User: What stands out at this site on the tautomerase cis-CaaD-like domain-containing protein?

Reply: A tryptophan, the only strand residue in an otherwise helical patch rich in charged side chains. All structures and outcomes here are predictions, with no binding measurements behind them.

User: The target sequence is: MPLWHIYHPANTYSEQDKQDFARDITELYTSFGLPAFYVVVLFVEVGESDFYVGGKPSGDTVRIVVEHLARHLDDPEMRRRSTDRLDSIMVPYTRDRGLHWEFHTYESPRDLWKIAGQFPPPAGSEAEKAWARENKPIPY

The starting nanobody, numbered sequentially along its chain, is: QVQLVESGGGLVQPGRSLRLSCAASGYDFRYFSMAWYRQAPGKQRELVASITLSGTTRYADSVKGRFTISRDNGKNTVYLQMNSLKPEDTAVYYCNVGSDSYWGQGTQVTVSS

This is the structural model for those sequences.
């Protein structure tokens, strides 16, 4: 389960932008073998009076929170490489549009994670591959 | 270590074409967005074109319809096809991977009669 909360100002992303951004995010994770339906992207519009950076209102900041459950990284070099990949997915929708952006990733224990009443199968297992092929949870 | 090497720049007349290449090594190119930026003397570096890992492209307004970005993951290479070149396209062109993490050395493009 990659969960992305994308907090953005009003009038930042069109419907097409959201579709493109969510597709790019999903493609990254499926390229590593995750089922596509694991990837959940929420665009959260924050009103001008509700978004503060450094104690001042901001209309040009995008704040992204990423949560990973399906895969965990223990090696700092792998964490930095993963972080660079996530940053590169964000850049076309942030830096390249003159927006400031900041994100962080946190990891949650897999055994606190259920989809449709099931604990998801182990990372890289045959059951996980079957869930990826079917793009839905199935009994295992 | 990551290395990005731009090539294909040169001196050309207005209205002509050039194709820039950026050869990447030291990382798995498939998982990153790539971009071309340019910088004219005395000016800030600006986006020209970008392409995501899924192939979504974006262009600066000044180059739309004239420039095309593409990538070949099998060759670890990103391209910029520059058609109908104008004197205002004169700049050093830089390949970028990720945000500010990896930049090439640049290749000079000069459009002059």
């Amino acid at each position: 389960m990659p969960l992305w909360h994308i907090y953005h100002p009003a009038n930042t992303y069109s419907e097409q932008d959201k579709q493109d951004f969510a597709r790019d995010i999903t493609e990254l994770y499926t390229s590593f073998g995750l089922p596509a339906f694991y990837v959940v992207v929420l665009f959260v519009e924050v009103g001008e009076s509700d978004f503060y950076v450094g104690g001042k209102p901001s209309g040009d900041t995008v704040r992204i929170v990423v949560e990973h459950l399906a895969r965990h990284l223990d090696d700092p070099e792998m964490r930095r490489r993963s972080t660079d990949r996530l940053d590169s997915i964000m850049v076309p929708y942030t830096r390249d549009r003159g927006l400031h952006w900041e994100f962080h990733t946190y990891e949650s224990p897999r055994d606190l994670w259920k989809i449709a009443g099931q604990f998801p199968p182990p990372a890289g297992s045959e059951a996980e591959k079957a869930w990826a092929r079917e793009n839905k949870p199935i009994p295992y | 270590q990551v290395q990005l090497v731009e090539s294909g720049g040169g001196l050309v007349q207005p209205g002509r074409s050039l194709r820039l290449s950026c050869a990447a090594s030291g990382y798995d190119f498939r998982y990153f967005s790539m971009a071309w930026y340019r910088q004219a003397p005395g000016k800030q570096r600006e986006l020209v074109a970008s392409i995501t890992l899924s192939g979504t492209t974006r262009y600066a307004d000044s180059v739309k319809g004239r420039f095309t970005i593409s990538r070949d993951n099998g060759k670890n290479t990103v391209y910029l096809q520059m058609n109908s070149l104008k004197p205002e396209d004169t700049a050093v062109y830089y390949c970028n991977v990720g945000s500010d993490s990896y930049w090439g050395q640049g290749t000079q493009v000069t459009v002059s009669s």

The first trial combines Ser33Thr in CDR1 with Thr56Glu in CDR2. What happens?

Reply: Binder Ser33 hydrogen-bonds with target Ser88 and rests on Pro92, while binder Thr56 touches target Asp20 and hydrogen-bonds to Arg23. The pair is strongly disfavored by the calculation. No reliable pose emerges, and neither substitution can be blamed individually.

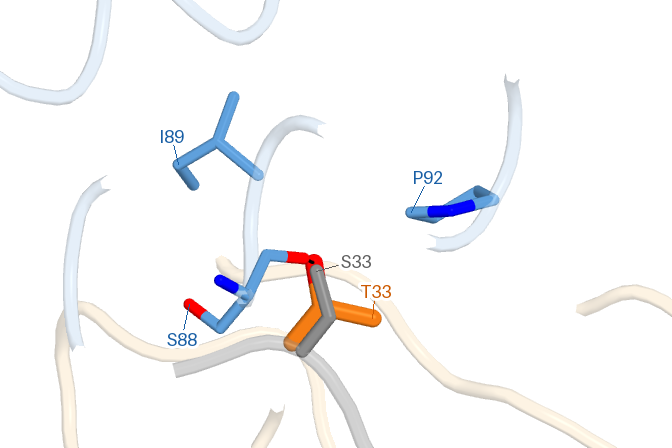
Ser33Thr near target Ser88, Ile89 and Pro92, with the old side chain gray, the new one orange and target residues blue. Throughout, dashed lines are the polar contacts of just the one model drawn; the text goes by what most predictions agree on, which may be fewer bonds.

User: What about Ser54Arg in CDR2?

Reply: The serine hydrogen-bonds to target Asp24 and touches Glu27. The variant is expected to be a stronger binder and becomes the parent sequence. Arginine forms salt bridges with target Asp20 and Asp24 and lies along Arg23 and Glu27. A long, positive side chain probably suits this mostly acidic helix face, even though binder Thr56 loses its bond to target Arg23.

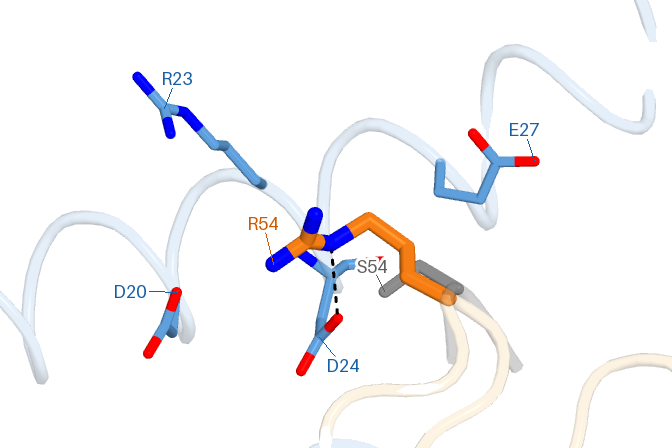
Ser54Arg beside target Asp20, Arg23, Asp24 and Glu27.

User: And Thr56Ile?

Reply: The threonine now only grazes target Asp20 and Asp24. This substitution is expected to enhance affinity, so it joins Arg54 in the parent sequence. Isoleucine is just as peripheral, and binder Arg54 loses its bridge to target Asp20, so the contacts leave the gain unexplained.

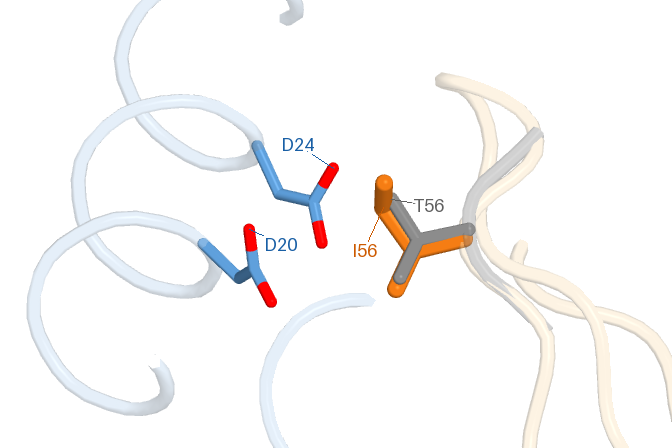
Thr56Ile near target Asp20 and Asp24.

User: How do Ser50Met and Arg54Lys fare together in CDR2?

Reply: Binder Ser50 brushes target Asp96, and binder Arg54 pairs with target Asp24 while lying against Arg23 and Glu27. The variant is far inferior by the score, with no dependable pose. Lysine keeps the charge, which casts suspicion on the bulky methionine, but the trial cannot separate them.

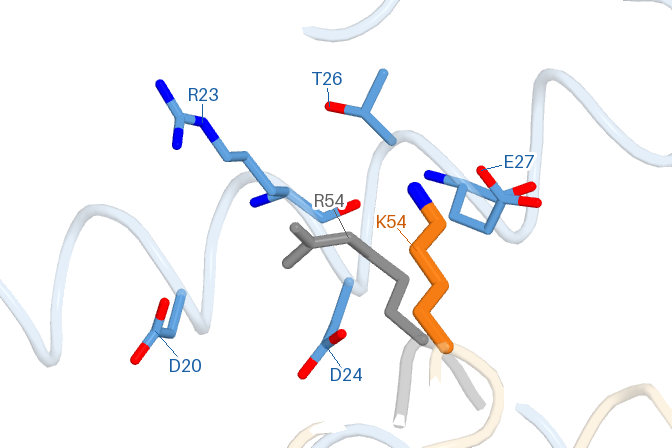
Arg54Lys overlaid on the parent pose, near target Asp20, Arg23, Asp24 and Glu27.

User: What does Thr52Asn do in the same loop?

Reply: The threonine hydrogen-bonds to target Asp24 and packs against both it and Pro92. The substitution is expected to reduce affinity sharply. Asparagine keeps the hydrogen bond but loses the packing. Binder Arg54 and Arg58 gain polar contacts, yet these apparently cannot replace the fit of threonine's methyl-bearing side chain.

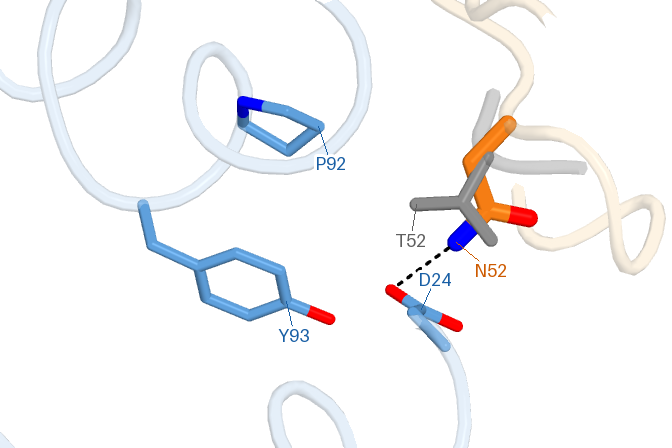
Thr52Asn among target Asp24, Pro92 and Tyr93.

User: What about Tyr31Asp in CDR1?

Reply: In the current parent sequence, the tyrosine packs only against target Ser31. Predicted affinity is about unchanged, and the substitution is not kept. Aspartate touches target Leu28 and forms a salt bridge with Arg85, perhaps gaining only enough to offset the cost of shedding water from its charge.

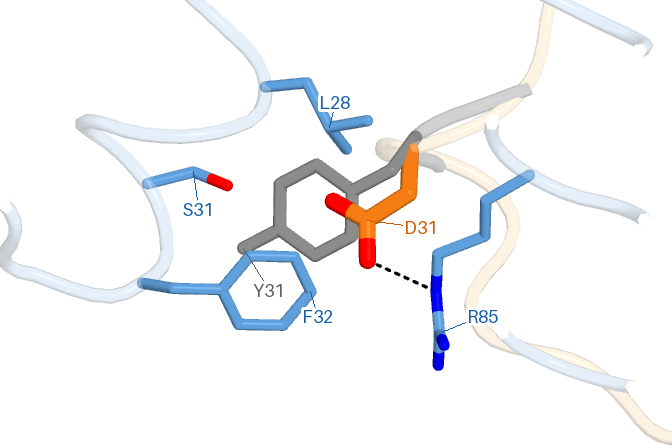
Tyr31Asp near target Leu28, Ser31, Phe32 and Arg85.

User: And Ser33Thr alone?

Reply: The serine makes hydrogen bonds with target Ser88 and sits on Pro92. The variant is inferior by the score. Threonine preserves these contacts, and binder Arg58 gains a bond to the backbone of target Pro92. The contacts offer no explanation, though the extra methyl may be awkward here.

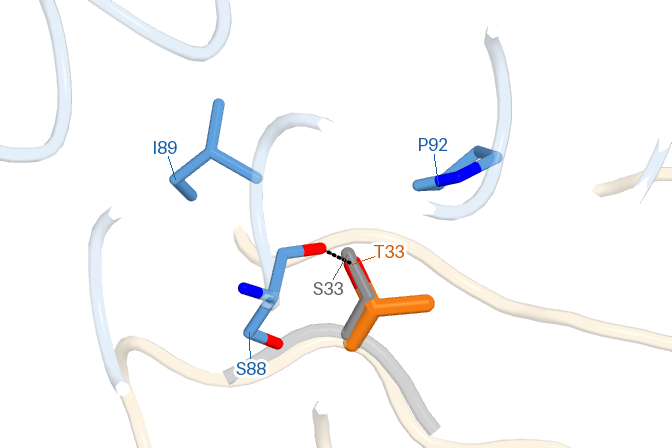
Ser33Thr beside target Ser88, Ile89 and Pro92.

User: What happens with Arg54Glu plus Ile56Phe?

Reply: The arginine bridges to target Asp24, while the isoleucine skims Asp20 and Asp24. The result is expected to be a much weaker binder and has no trustworthy pose. Glutamate would face the target's acids, a plausible source of repulsion, but phenylalanine may contribute too.

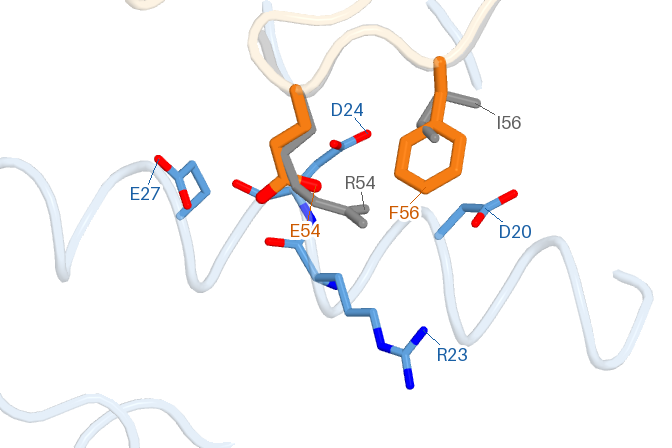
Arg54Glu and Ile56Phe overlaid on the parent pose, near target Asp20, Arg23, Asp24 and Glu27.

User: How about Phe32Lys in CDR1?

Reply: The binder's ring lies against target Asp84, Arg85 and Ser88. The calculation strongly disfavors lysine and finds no convincing pose. The likely trouble is a positive charge placed near target Arg81 and Arg85, along with the loss of the ring's packing.

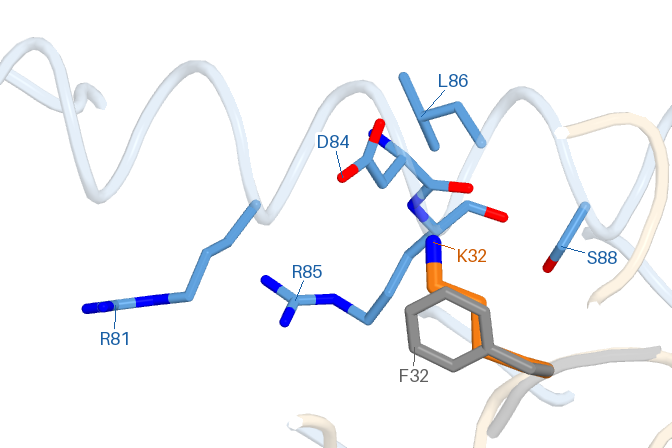
Phe32Lys overlaid on the parent pose, near target Arg81, Asp84, Arg85 and Ser88.

User: And Ser50Glu?

Reply: The serine makes only glancing contact with target Asp96. Glutamate is expected to reduce affinity greatly, and the pose becomes uncertain. It would bring both bulk and negative charge toward that aspartate. Together with the methionine-containing variant, this suggests there is little spare room.

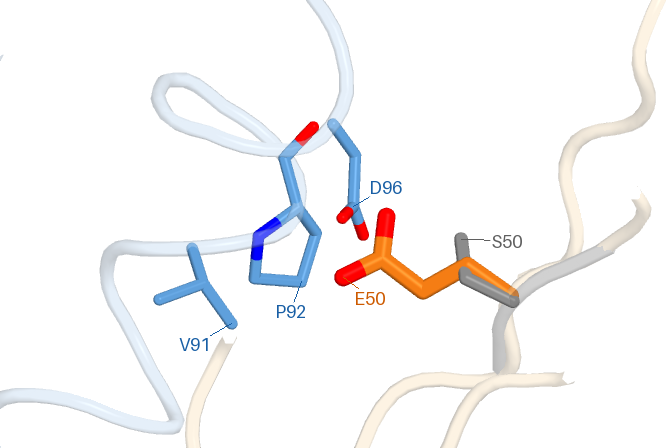
Ser50Glu overlaid on the parent pose, near target Val91, Pro92 and Asp96.

User: What does Ser33Tyr do?

Reply: It replaces the serine that bonds with target Ser88 beside Pro92. This variant is expected to be a weaker binder. Tyrosine reaches target Val91 and hydrogen-bonds to Asp96, but the side-chain bond to the Ser88 backbone disappears. Binder Thr52 also loses target Asp24, and binder Arg58 loses target Arg97, suggesting that the ring displaces CDR2.

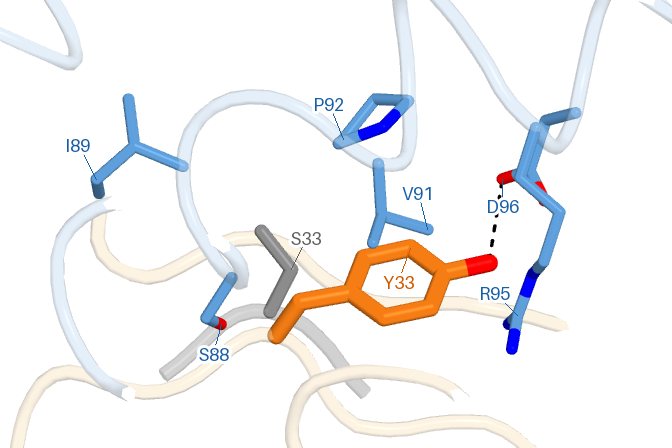
Ser33Tyr among target Ser88, Val91, Pro92 and Asp96.

User: What about Ser99Phe in CDR3?

Reply: This serine touches and hydrogen-bonds to target Asp87. The substitution is heavily disfavored by the calculation, with no well-defined pose. Phenylalanine removes the hydroxyl and would put a large nonpolar ring beside a carboxylate, probably a poor exchange.

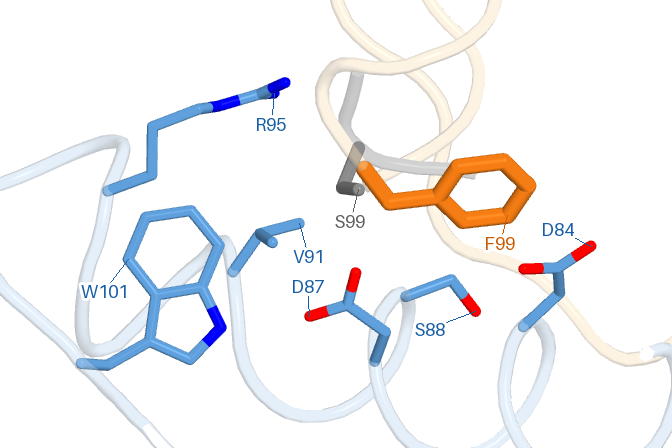
Ser99Phe overlaid on the parent pose, near target Asp84, Asp87, Arg95 and Trp101.

User: And Ser33Leu?

Reply: Again the starting point is serine's contact with target Ser88 and Pro92. Leucine is far inferior by the score and yields no reliable pose. Since threonine and tyrosine also fall short, a small side chain that can bond to the target backbone seems to fit best.

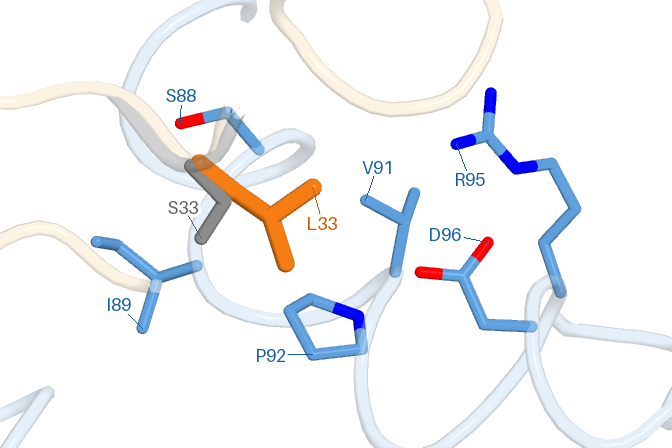
Ser33Leu overlaid on the parent pose, near target Ser88, Val91 and Pro92.

User: How does Arg54Val compare?

Reply: The arginine packs along target Arg23, Asp24 and Glu27, with a salt bridge to Asp24. Valine is expected to reduce affinity. It touches the same residues and bonds to Asp24 through its backbone, but the salt bridge goes, as does binder Leu53's contact with that aspartate. Binder Tyr31 packs more widely, yet the lost charge pair probably matters more.

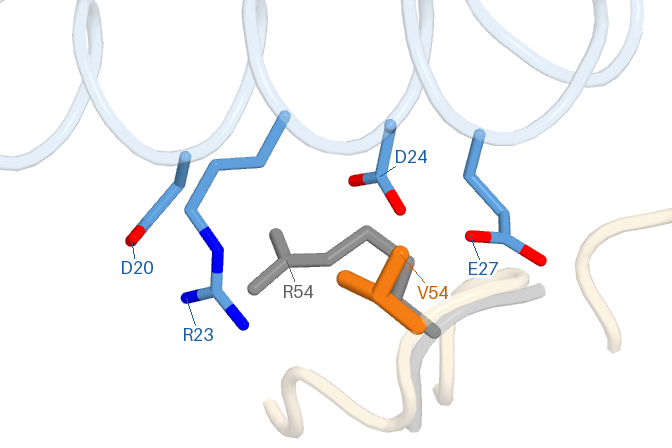
Arg54Val beside target Arg23, Asp24 and Glu27.

User: What about Tyr31Asn with Asp100Tyr?

Reply: Binder Tyr31 touches target Ser31, and binder Asp100 in CDR3 forms a salt bridge with target Arg95. The combination is expected to be a far weaker binder, without a credible pose. Position 31 tolerates aspartate, so losing the bridge is the likelier cause, though it is not tested separately.

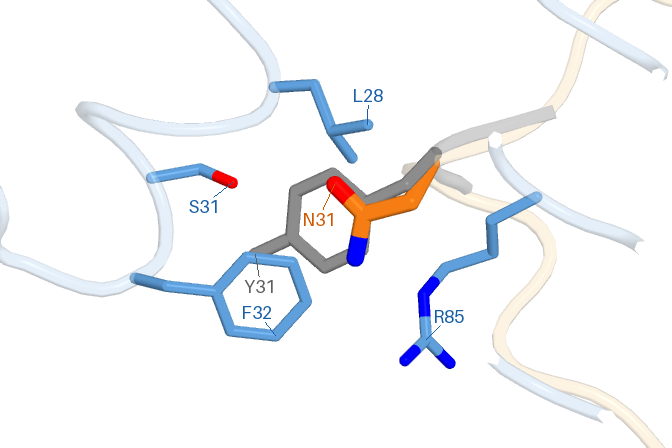
Tyr31Asn overlaid on the parent pose, near target Leu28, Ser31, Phe32 and Arg85.

User: And Tyr31Leu with Phe32Asp?

Reply: The tyrosine rests on target Ser31, and the phenylalanine on target Asp84, Arg85 and Ser88. The pair is favored by the calculation, and both enter the parent sequence. Binder Leu31 packs against target Leu28, Ser31, Phe32 and Arg85. Binder Asp32 bridges to target Arg81 and Arg85 and hydrogen-bonds to Ser88. Elsewhere, binder Trp103 meets target Arg95, while binder Ser33 loses one bond to target Ser88. Nonpolar packing and matched charges may both help, but neither substitution can take sole credit.

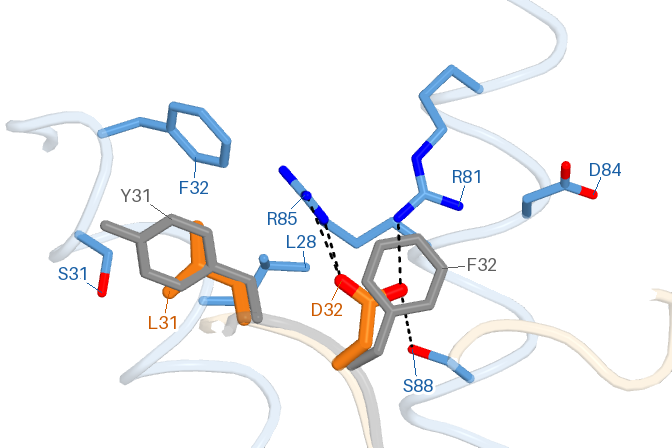
Tyr31Leu and Phe32Asp among target Leu28, Phe32, Arg81, Arg85 and Ser88.

User: What does Ser99Ile do?

Reply: The serine now hydrogen-bonds to target Asp84 and touches both it and Asp87. Isoleucine is expected to reduce affinity substantially. It packs against both acids and target Ser88 but cannot make that hydrogen bond, which probably explains the drop. Binder Ser33 gains bonds to target Ser88, while binder Trp103 loses target Arg95.

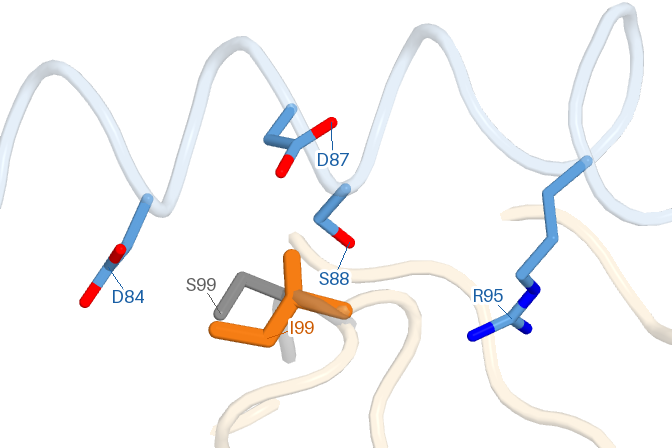
Ser99Ile near target Asp84, Asp87, Ser88 and Arg95.

User: And Ser99Pro?

Reply: It replaces the same serine beside target Asp84 and Asp87. The variant is much inferior by the score. Proline touches both acids, but the hydrogen bond and binder Trp103's contact with target Arg95 vanish. As with phenylalanine and isoleucine, the missing hydroxyl is a likely cause, and proline may also constrain the loop.

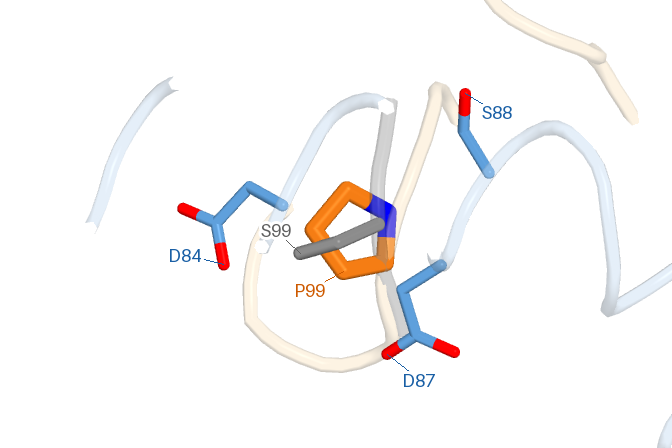
Ser99Pro beside target Asp84, Asp87 and Ser88.

User: Which design comes out best overall?

Reply: The one carrying Tyr31Leu, Phe32Asp, Ser54Arg and Thr56Ile. It is expected to be a much stronger binder than the starting nanobody, and its interface is modelled with confidence.

Its sequence is: QVQLVESGGGLVQPGRSLRLSCAASGYDFRLDSMAWYRQAPGKQRELVASITLRGITRYADSVKGRFTISRDNGKNTVYLQMNSLKPEDTAVYYCNVGSDSYWGQGTQVTVSS

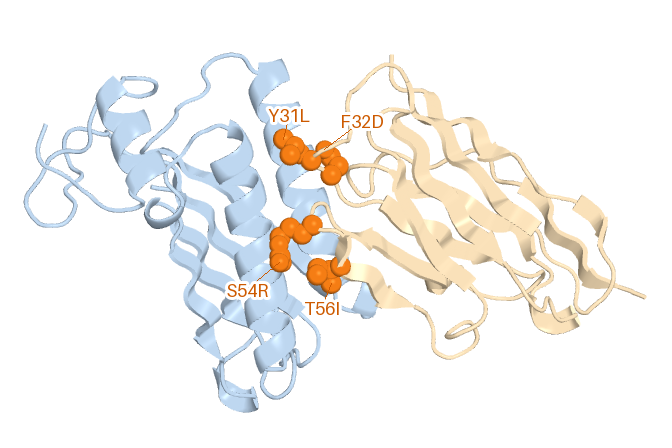
The final complex, with the target pale blue, the binder pale orange and side chains that differ from the start as orange spheres.

User: So what does this target want from a binder?

Reply: The predictions favor charges matched to each patch: binder Arg54 against target Asp24, binder Asp32 against target Arg81 and Arg85, and binder Asp100 against target Arg95, next to target Trp101. Binder Tyr37 and Asn96 also hydrogen-bond to that Arg95, though neither is varied. Binder Leu31, supported only jointly with Asp32, and Leu53 supply nonpolar packing around target Leu28, while Ile56 is preferred at the edge for unclear reasons.

They also favor small hydroxyl-bearing residues on the binder: Ser33 at target Ser88, Thr52 at target Asp24 and Pro92, and Ser99 at target Asp84 and Asp87. They argue against enlarging binder positions 33 or 50, placing lysine at 32 or asparagine at 52, removing the positive charge at 54, or making 99 nonpolar.